Designing a minibinder for SarZ

The target is the HTH-type transcriptional regulator SarZ from Eubacteriales, or possibly one domain of it.

Target sequence: MEDKELALLLLENFNIFDNTIKNVTGSGMKKIQKFTTKQFFTLEQMKKYDKIELKNLSKDLYVSTSSLCILLNKLVDCEYVFREEDPKDRRNTFYGLTEMGREVLAEEEDRIASVLVKNMNGFDEKFKKNLEKSLMVLIKAAEKLS

Starting binder, our first reference: DDEMVKRALRRLLRRLASAGASDRELTEHVGTAFTARYILFADGGSPEAKRARAERLFREALEEVS

Here is the predicted structure of the unmutated complex.
């Protein structure tokens, strides 16, 4: 597969994995979530930076800037995210995790991980090995579209 | 419920094919990742029953788009 074809695949498929989880699990994620699935993955992406411009974050997540702005403003209202305008160019808006936002995200990560580990008791070692290989392939495919 | 899951899987598989990325190895990796997510997050049943159901749903969705 050529890199261009893989790049288009990753662009189309980054959010498909989220949709597939939503459709498959029904209400399963609701039991352990303080955030919506979209909020959780947005915060996970933001962890990589001290702060990030709205337009760059929207590229990373493959969502419109208007849709992302609505989502982020809810997180600002909760004080999990801070919003900062560039004083030289108000069109440049930066977002970042507050200290409280980092703490709450870490708690949610731990809660999700605890549930997943309990449910992984049904995986034999061969399946875990295959799963690790598959996730590494799919993650690398997703990164190339960035 | 099964039909909703298969519909989502068919949509995913068709998008992979339209992007020129429907090779057998990638499709198997998608199937493995789906099966794991189904076991971990779907309600009801033993892990073994959920695995069998997930593998069947994926196989059926793949056959329907082939």

Every structure and binding outcome here comes from computation, and none has been measured in an experiment.

1. Can you tell me whether A33->D + F41->S is predicted to bind more tightly or more loosely than the reference? Far more loosely, so the reference stays. Both positions lie in the binder's second helix, where A33 grazes the target's L131, L135 and L138, and F41 rests against its T25, M29 and L116. The variant cannot be placed on the target with confidence. Putting a charge among leucines and removing an aromatic ring could each be costly, but this step cannot separate them.

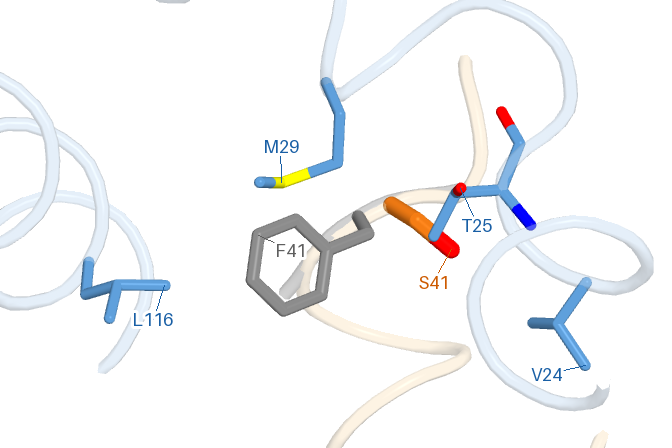
F41->S is laid onto the earlier pose beside the target's V24, T25, M29 and L116, with the old side chain gray, the new one orange and target residues blue. In every panel, a dashed line is a polar contact in that particular model; the text goes by what most predictions agree on, which may be fewer bonds.

2. Suppose A33->G were present alone. Would we expect a poorer binder? Yes, a much poorer one, with no dependable binding position, and the mutation is dropped. Alanine makes only light contact with the target's L131, L135 and L138, yet its methyl group seems to matter. Glycine probably leaves a gap there, and its flexible backbone may also loosen the helix.

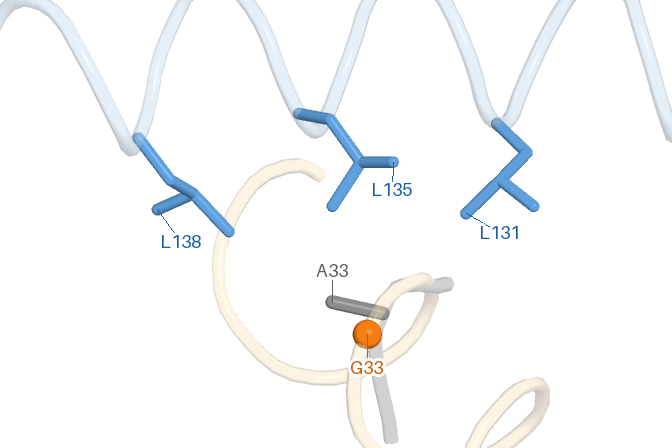
A33->G is laid onto the earlier pose, with the target's L131, L135 and L138.

3. What is the predicted verdict on A36->S? Strongly unfavorable, so we keep alanine. One turn further along the second helix, A36 nestles against the target's F123, F127 and L131, while the serine variant finds no reliable fit. Serine adds just a hydroxyl, but these nonpolar side chains offer it no hydrogen-bond partner, a likely reason why so small a change costs so much.

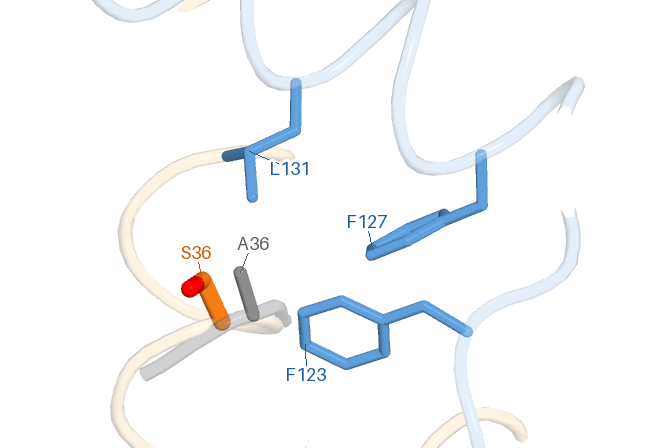
A36->S is laid onto the earlier pose, with the target's F123, F127 and L131.

4. Does E48->P make predicted binding tighter or looser? Neither; it is about the same, and the reference stands. This position in the binder's third helix has no lasting contact with the target as either residue. Proline often disrupts helices, but it is generally tolerated near their beginning, which may be the case here.

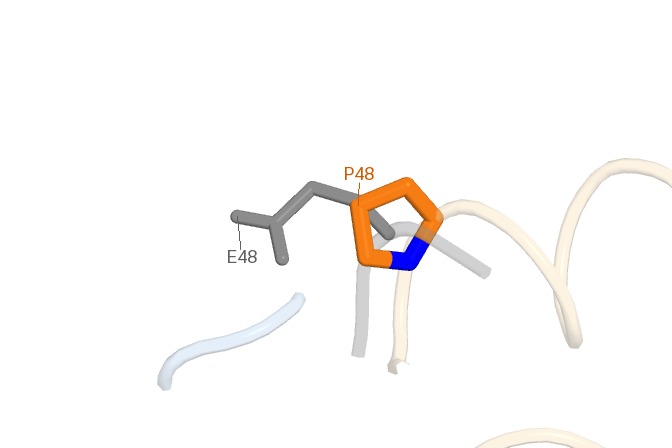
E48->P is shown with no target residue near enough to draw.

5. Suppose we make R15->Q + T32->S. Is binding expected to suffer? Yes, greatly, and neither mutation is kept. R15, in the first helix, only brushes the target's I16, whereas T32, in the second, lies against its F127, L131 and S134. The variant's placement is too uncertain to give new contacts. Losing threonine's methyl group from a largely hydrophobic site is a plausible cause, though the lost charge at 15 could contribute.

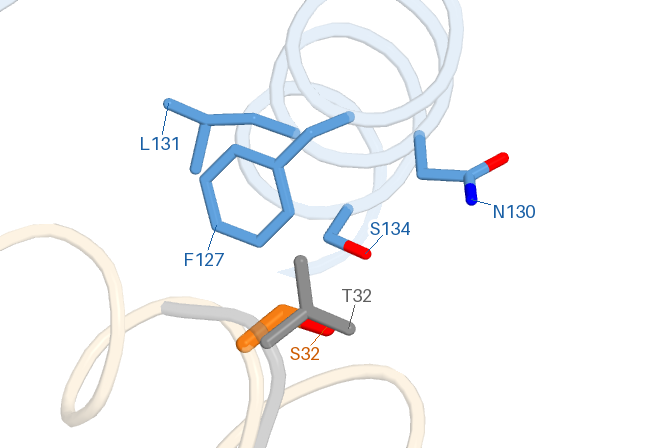
T32->S is laid onto the earlier pose, with the target's F127, N130, L131 and S134.

6. How does the prediction judge R15->K + H29->M? Unfavorably: binding is weaker, and the reference holds. H29, in the second helix, lies along the target's K133, S134, V137 and L138 and hydrogen-bonds to S134. Methionine keeps most of that packing but loses K133 and the hydrogen bond, while K15 gives up arginine's faint contact with target I16. Elsewhere, binder A36 gains target L10 and binder P47 leaves target G122. The missing hydrogen bond may explain the decline, but neither mutation is tested alone.

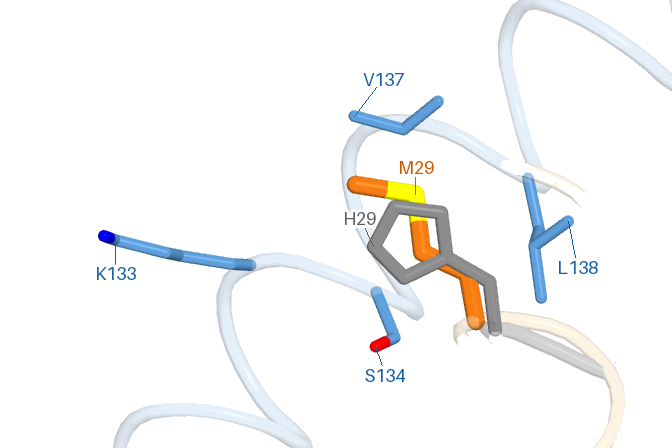
H29->M is shown with the target's K133, S134, V137 and L138.

7. Would V5->Y + A42->M hold the target more tightly or more loosely in the model? About equally well, so we leave both behind. In the first helix, V5 meets the target's V24, and tyrosine meets T25 instead. In a loop, A42 skims target T25, while methionine finds no regular partner. The binder shifts: its L16 and L26 reach the target's L145 and A141, its R37 trades target F17 for a salt bridge with D18, and its L40 leaves target L116. Gains and losses appear to cancel.

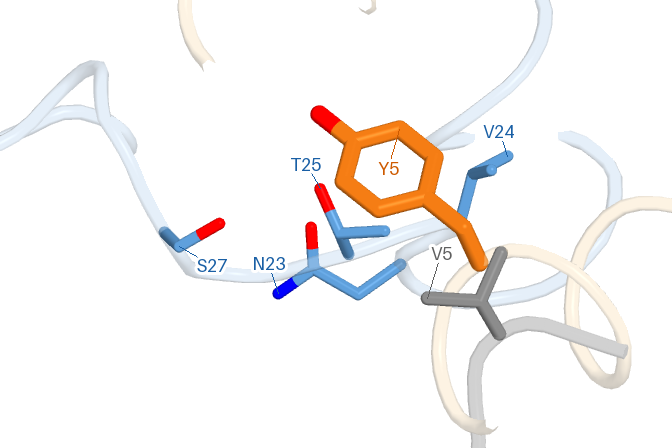
V5->Y is shown with the target's N23, V24, T25 and S27.

8. Imagine A36->D + L40->N. Should we expect a poorer binder? Yes, far poorer, and both are discarded. In the reference, A36 and L40 cover a nonpolar stretch of the target that includes L116, M120, F123, F127 and L131, and L40 also makes a backbone hydrogen bond to target N119. No trustworthy complex emerges for the variant. Burying polar groups here is probably expensive, as serine at 36 already suggested, although we cannot tell how much N40 adds to the damage.

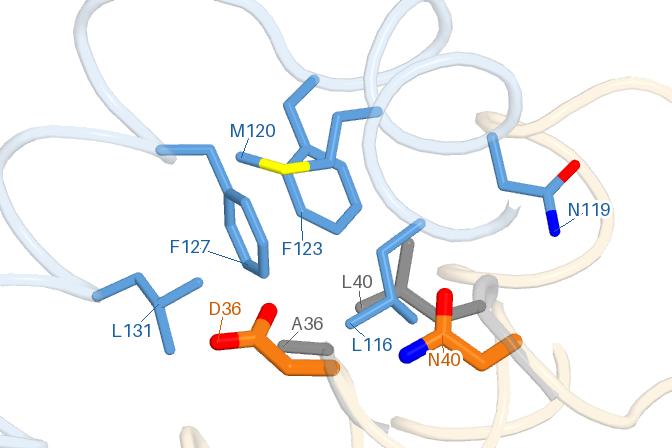
L40->N and A36->D are laid onto the earlier pose, with the target's L116, N119, M120, F123, F127 and L131.

9. What is the computed verdict on R37->W? Favorable: binding is stronger, and this variant becomes the reference. Arginine, in the second helix, leans on the target's F17. Tryptophan instead settles among the target's L10, L11, F14, T25 and F41. With a single mutation we can assign the credit, and the likely reason is that a broad aromatic ring fills this hydrophobic pocket better than a flexible, charged chain.

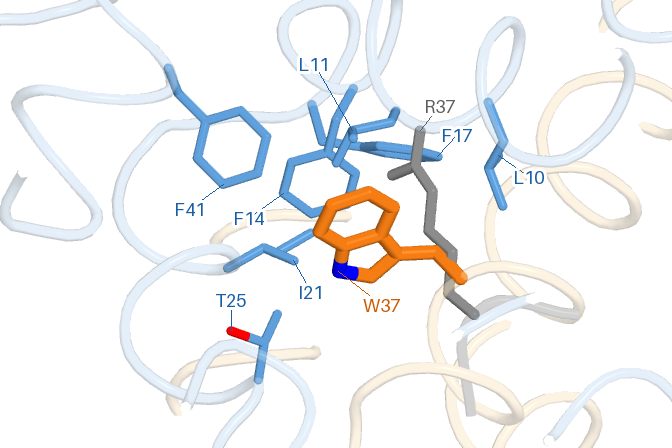
R37->W is shown with the target's L10, L11, F14, F17, I21, T25 and F41.

10. Is L26->A + L40->F predicted to tighten or loosen binding? It loosens it greatly, so the W37 design remains the reference. In the second helix, L26 lightly touches the target's V137, L138 and A141, which alanine no longer reaches. F40 keeps leucine's partners, target L116, N119, M120 and F123, and adds L10. Other contacts appear, but the binder's L9 and F34 lose the target's I21 and F17, and binder R11 loses its salt bridge to target D18. The larger ring may displace the binder, or the smaller alanine may remove support; the contacts do not settle which.

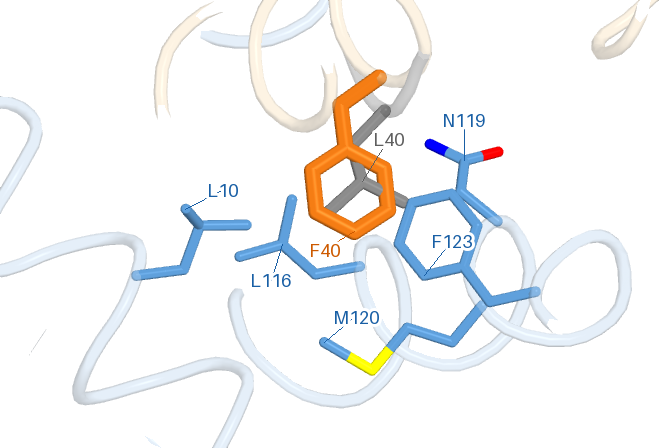
L40->F is shown with the target's L10, L116, N119, M120 and F123.

11. Suppose A33->V + W37->Y were present. Would predicted binding weaken? No, it strengthens, and both mutations enter the reference. Where alanine made only glancing contacts, V33 sits firmly against the target's F17, S134, L135 and L138. Y37 covers less of the pocket than tryptophan, but lies against target L10, F14 and F17 and hydrogen-bonds to the backbone of L10, N13 and F14. Binder V30 also gains target L138. A better-filled site at 33 fits the earlier losses with glycine and aspartate, and tyrosine pairs a ring with a polar anchor, but the gain belongs to the two together.

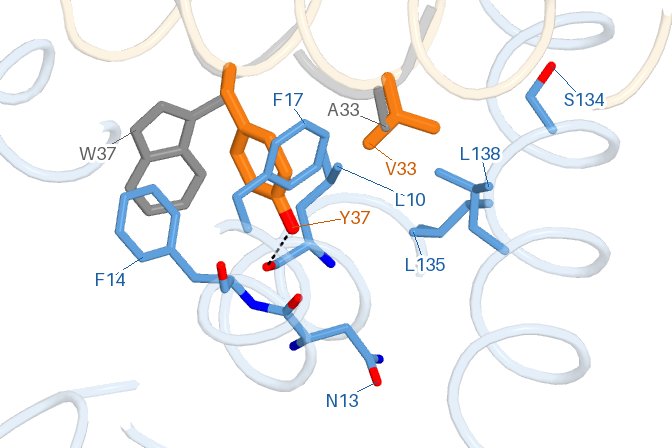
W37->Y and A33->V are shown with the target's L10, N13, F14, F17, S134, L135 and L138.

12. What does the model make of R11->K + P47->R? No real change in binding, and neither is adopted. In the first helix, lysine preserves arginine's salt bridge to the target's D18 but loses its hydrogen bond to T20. In the third, R47 touches target G122 just as proline does. Binder T32 loses target F127 and N130, while the first helix picks up target I16 and L145. A positive charge at 11 may be enough, and position 47 seems tolerant.

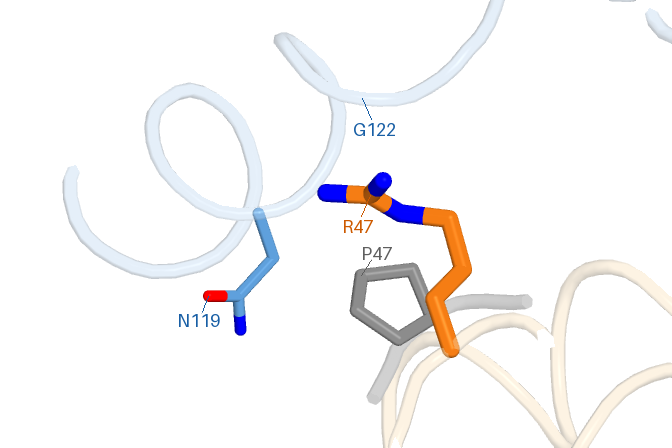
P47->R is shown with the target's N119 and G122.

13. Would you expect T35->V + Y37->R to bind more tightly or more loosely? The prediction is far more loosely, so we keep the reference. In the second helix, valine touches the target's F127 as threonine does. R37 retains packing and a backbone hydrogen bond with target L10, but loses tyrosine's contacts with N13, F14 and F17. Binder T32 also loses target N130, and binder D43 loses G26 and S27. V35 is not tested alone, but together with step 9 this points to the missing ring at 37.

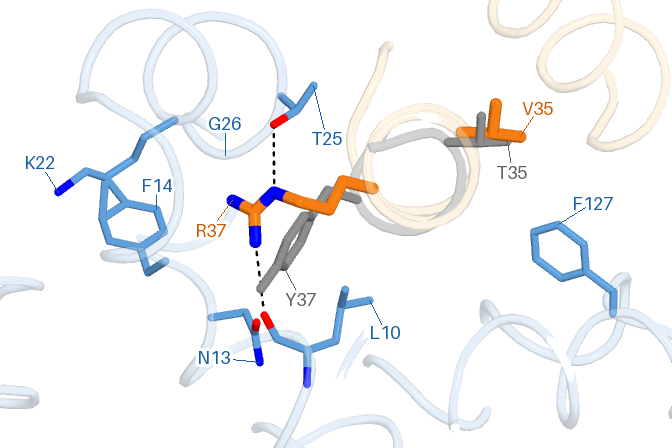
Y37->R and T35->V are shown with the target's L10, N13, F14, K22, T25, G26 and F127.

14. Suppose we introduce A21->L + Y38->M. Is the binder predicted to be poorer? No, better, and this is our new reference. In the loop between the first two helices, A21 has no consistent contact, whereas leucine reaches the target's A141. In the second helix, Y38 rests on target V24, while methionine only skims V24 and T25. Binder R15 takes over target L145 from binder L16, and the binder's T35 and D43 lose target F127 and G26. The longer hydrophobic reach at 21 may help, but the contacts do not clearly explain the gain or divide it between the mutations.

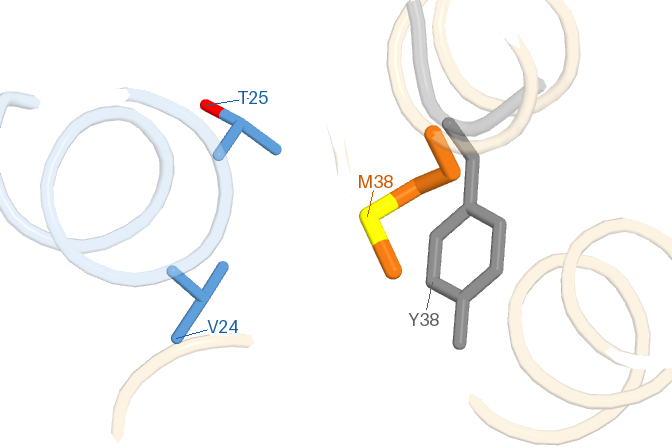
Y38->M is shown with the target's V24 and T25.

15. And the predicted verdict on A19->V + T35->I? Indifferent, so the reference is unchanged. In the first helix, V19 keeps alanine's contacts with the target's A141 and L145 and adds K144. I35 just reaches target F127, which T35 no longer meets, and binder L12 gains target I16. These additions probably bury too little surface to matter.

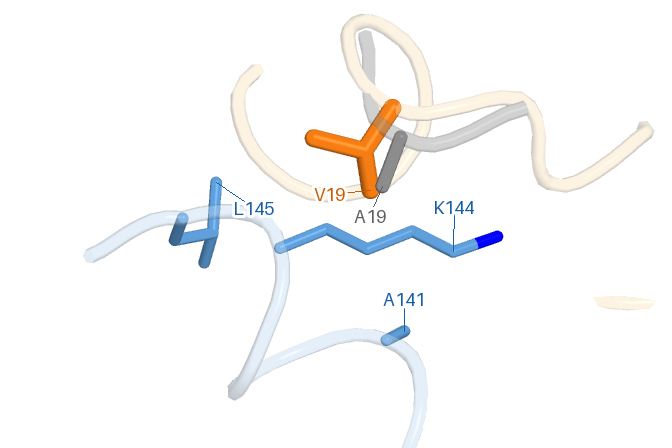
A19->V is shown with the target's A141, K144 and L145.

16. Does V30->A + I39->L give tighter or looser modelled binding? Neither, and the mutations are not retained. Both lie in the second helix. V30 contacts the target's F17 and L138, while alanine keeps only a trace of L138. L39 adds target F127 to isoleucine's contact with F123. The binder's L12 and L16 gain target I16 and L138, while its H29 and A36 lose L138 and F123. The packing seems to be redistributed with little net effect.

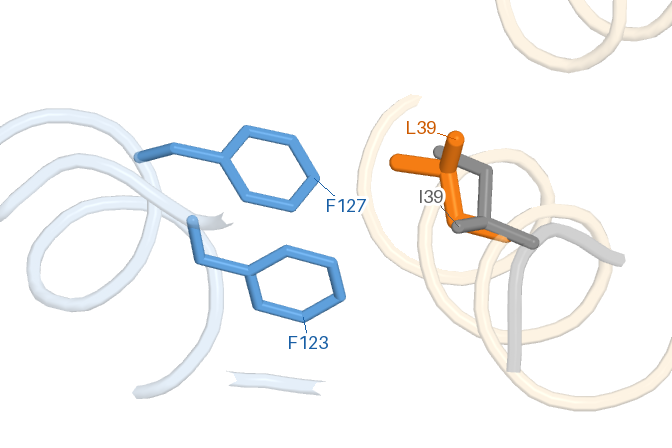
I39->L is shown with the target's F123 and F127.

The best design comes from step 14 and differs from the start by A21->L + A33->V + R37->Y + Y38->M. It is predicted to bind far better than the starting binder, with a confidently modelled interface.

Final binder: DDEMVKRALRRLLRRLASAGLSDRELTEHVGTVFTAYMILFADGGSPEAKRARAERLFREALEEVS

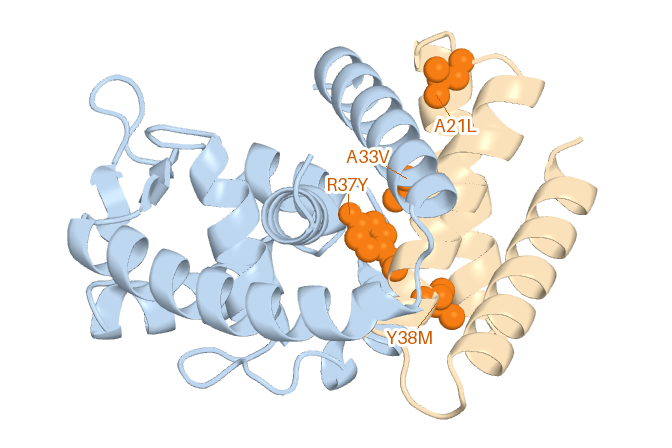
The final complex shows the target in pale blue and the binder in pale orange, with side chains that differ from the start as orange spheres.

What does SarZ want from a binder? The predictions favor a mostly hydrophobic face on the second helix. They favor an aromatic ring at binder position 37, near the target's L10 and F14, with tyrosine adding hydrogen bonds to the backbone. They favor a compact nonpolar side chain such as valine at 33, against target F17, L135 and L138, and alanine at 36, against target F123, F127 and L131. On evidence from paired mutations, they also favor keeping the binder's H29 for its hydrogen bond to target S134, T32 beside target L131, L40 against target M120 and F123, and F41 against target M29 and L116. At the edges, L21 and M38 help as a pair, and a positive residue at 11 can form a salt bridge with target D18.

The predictions argue against glycine at 33, polar or charged side chains at 33 and 36, and arginine at 37, and they advise caution about changing the size or polarity of L40. The substitutions tried at binder positions 5, 19, 30, 39, 42, 47 and 48 make little predicted difference.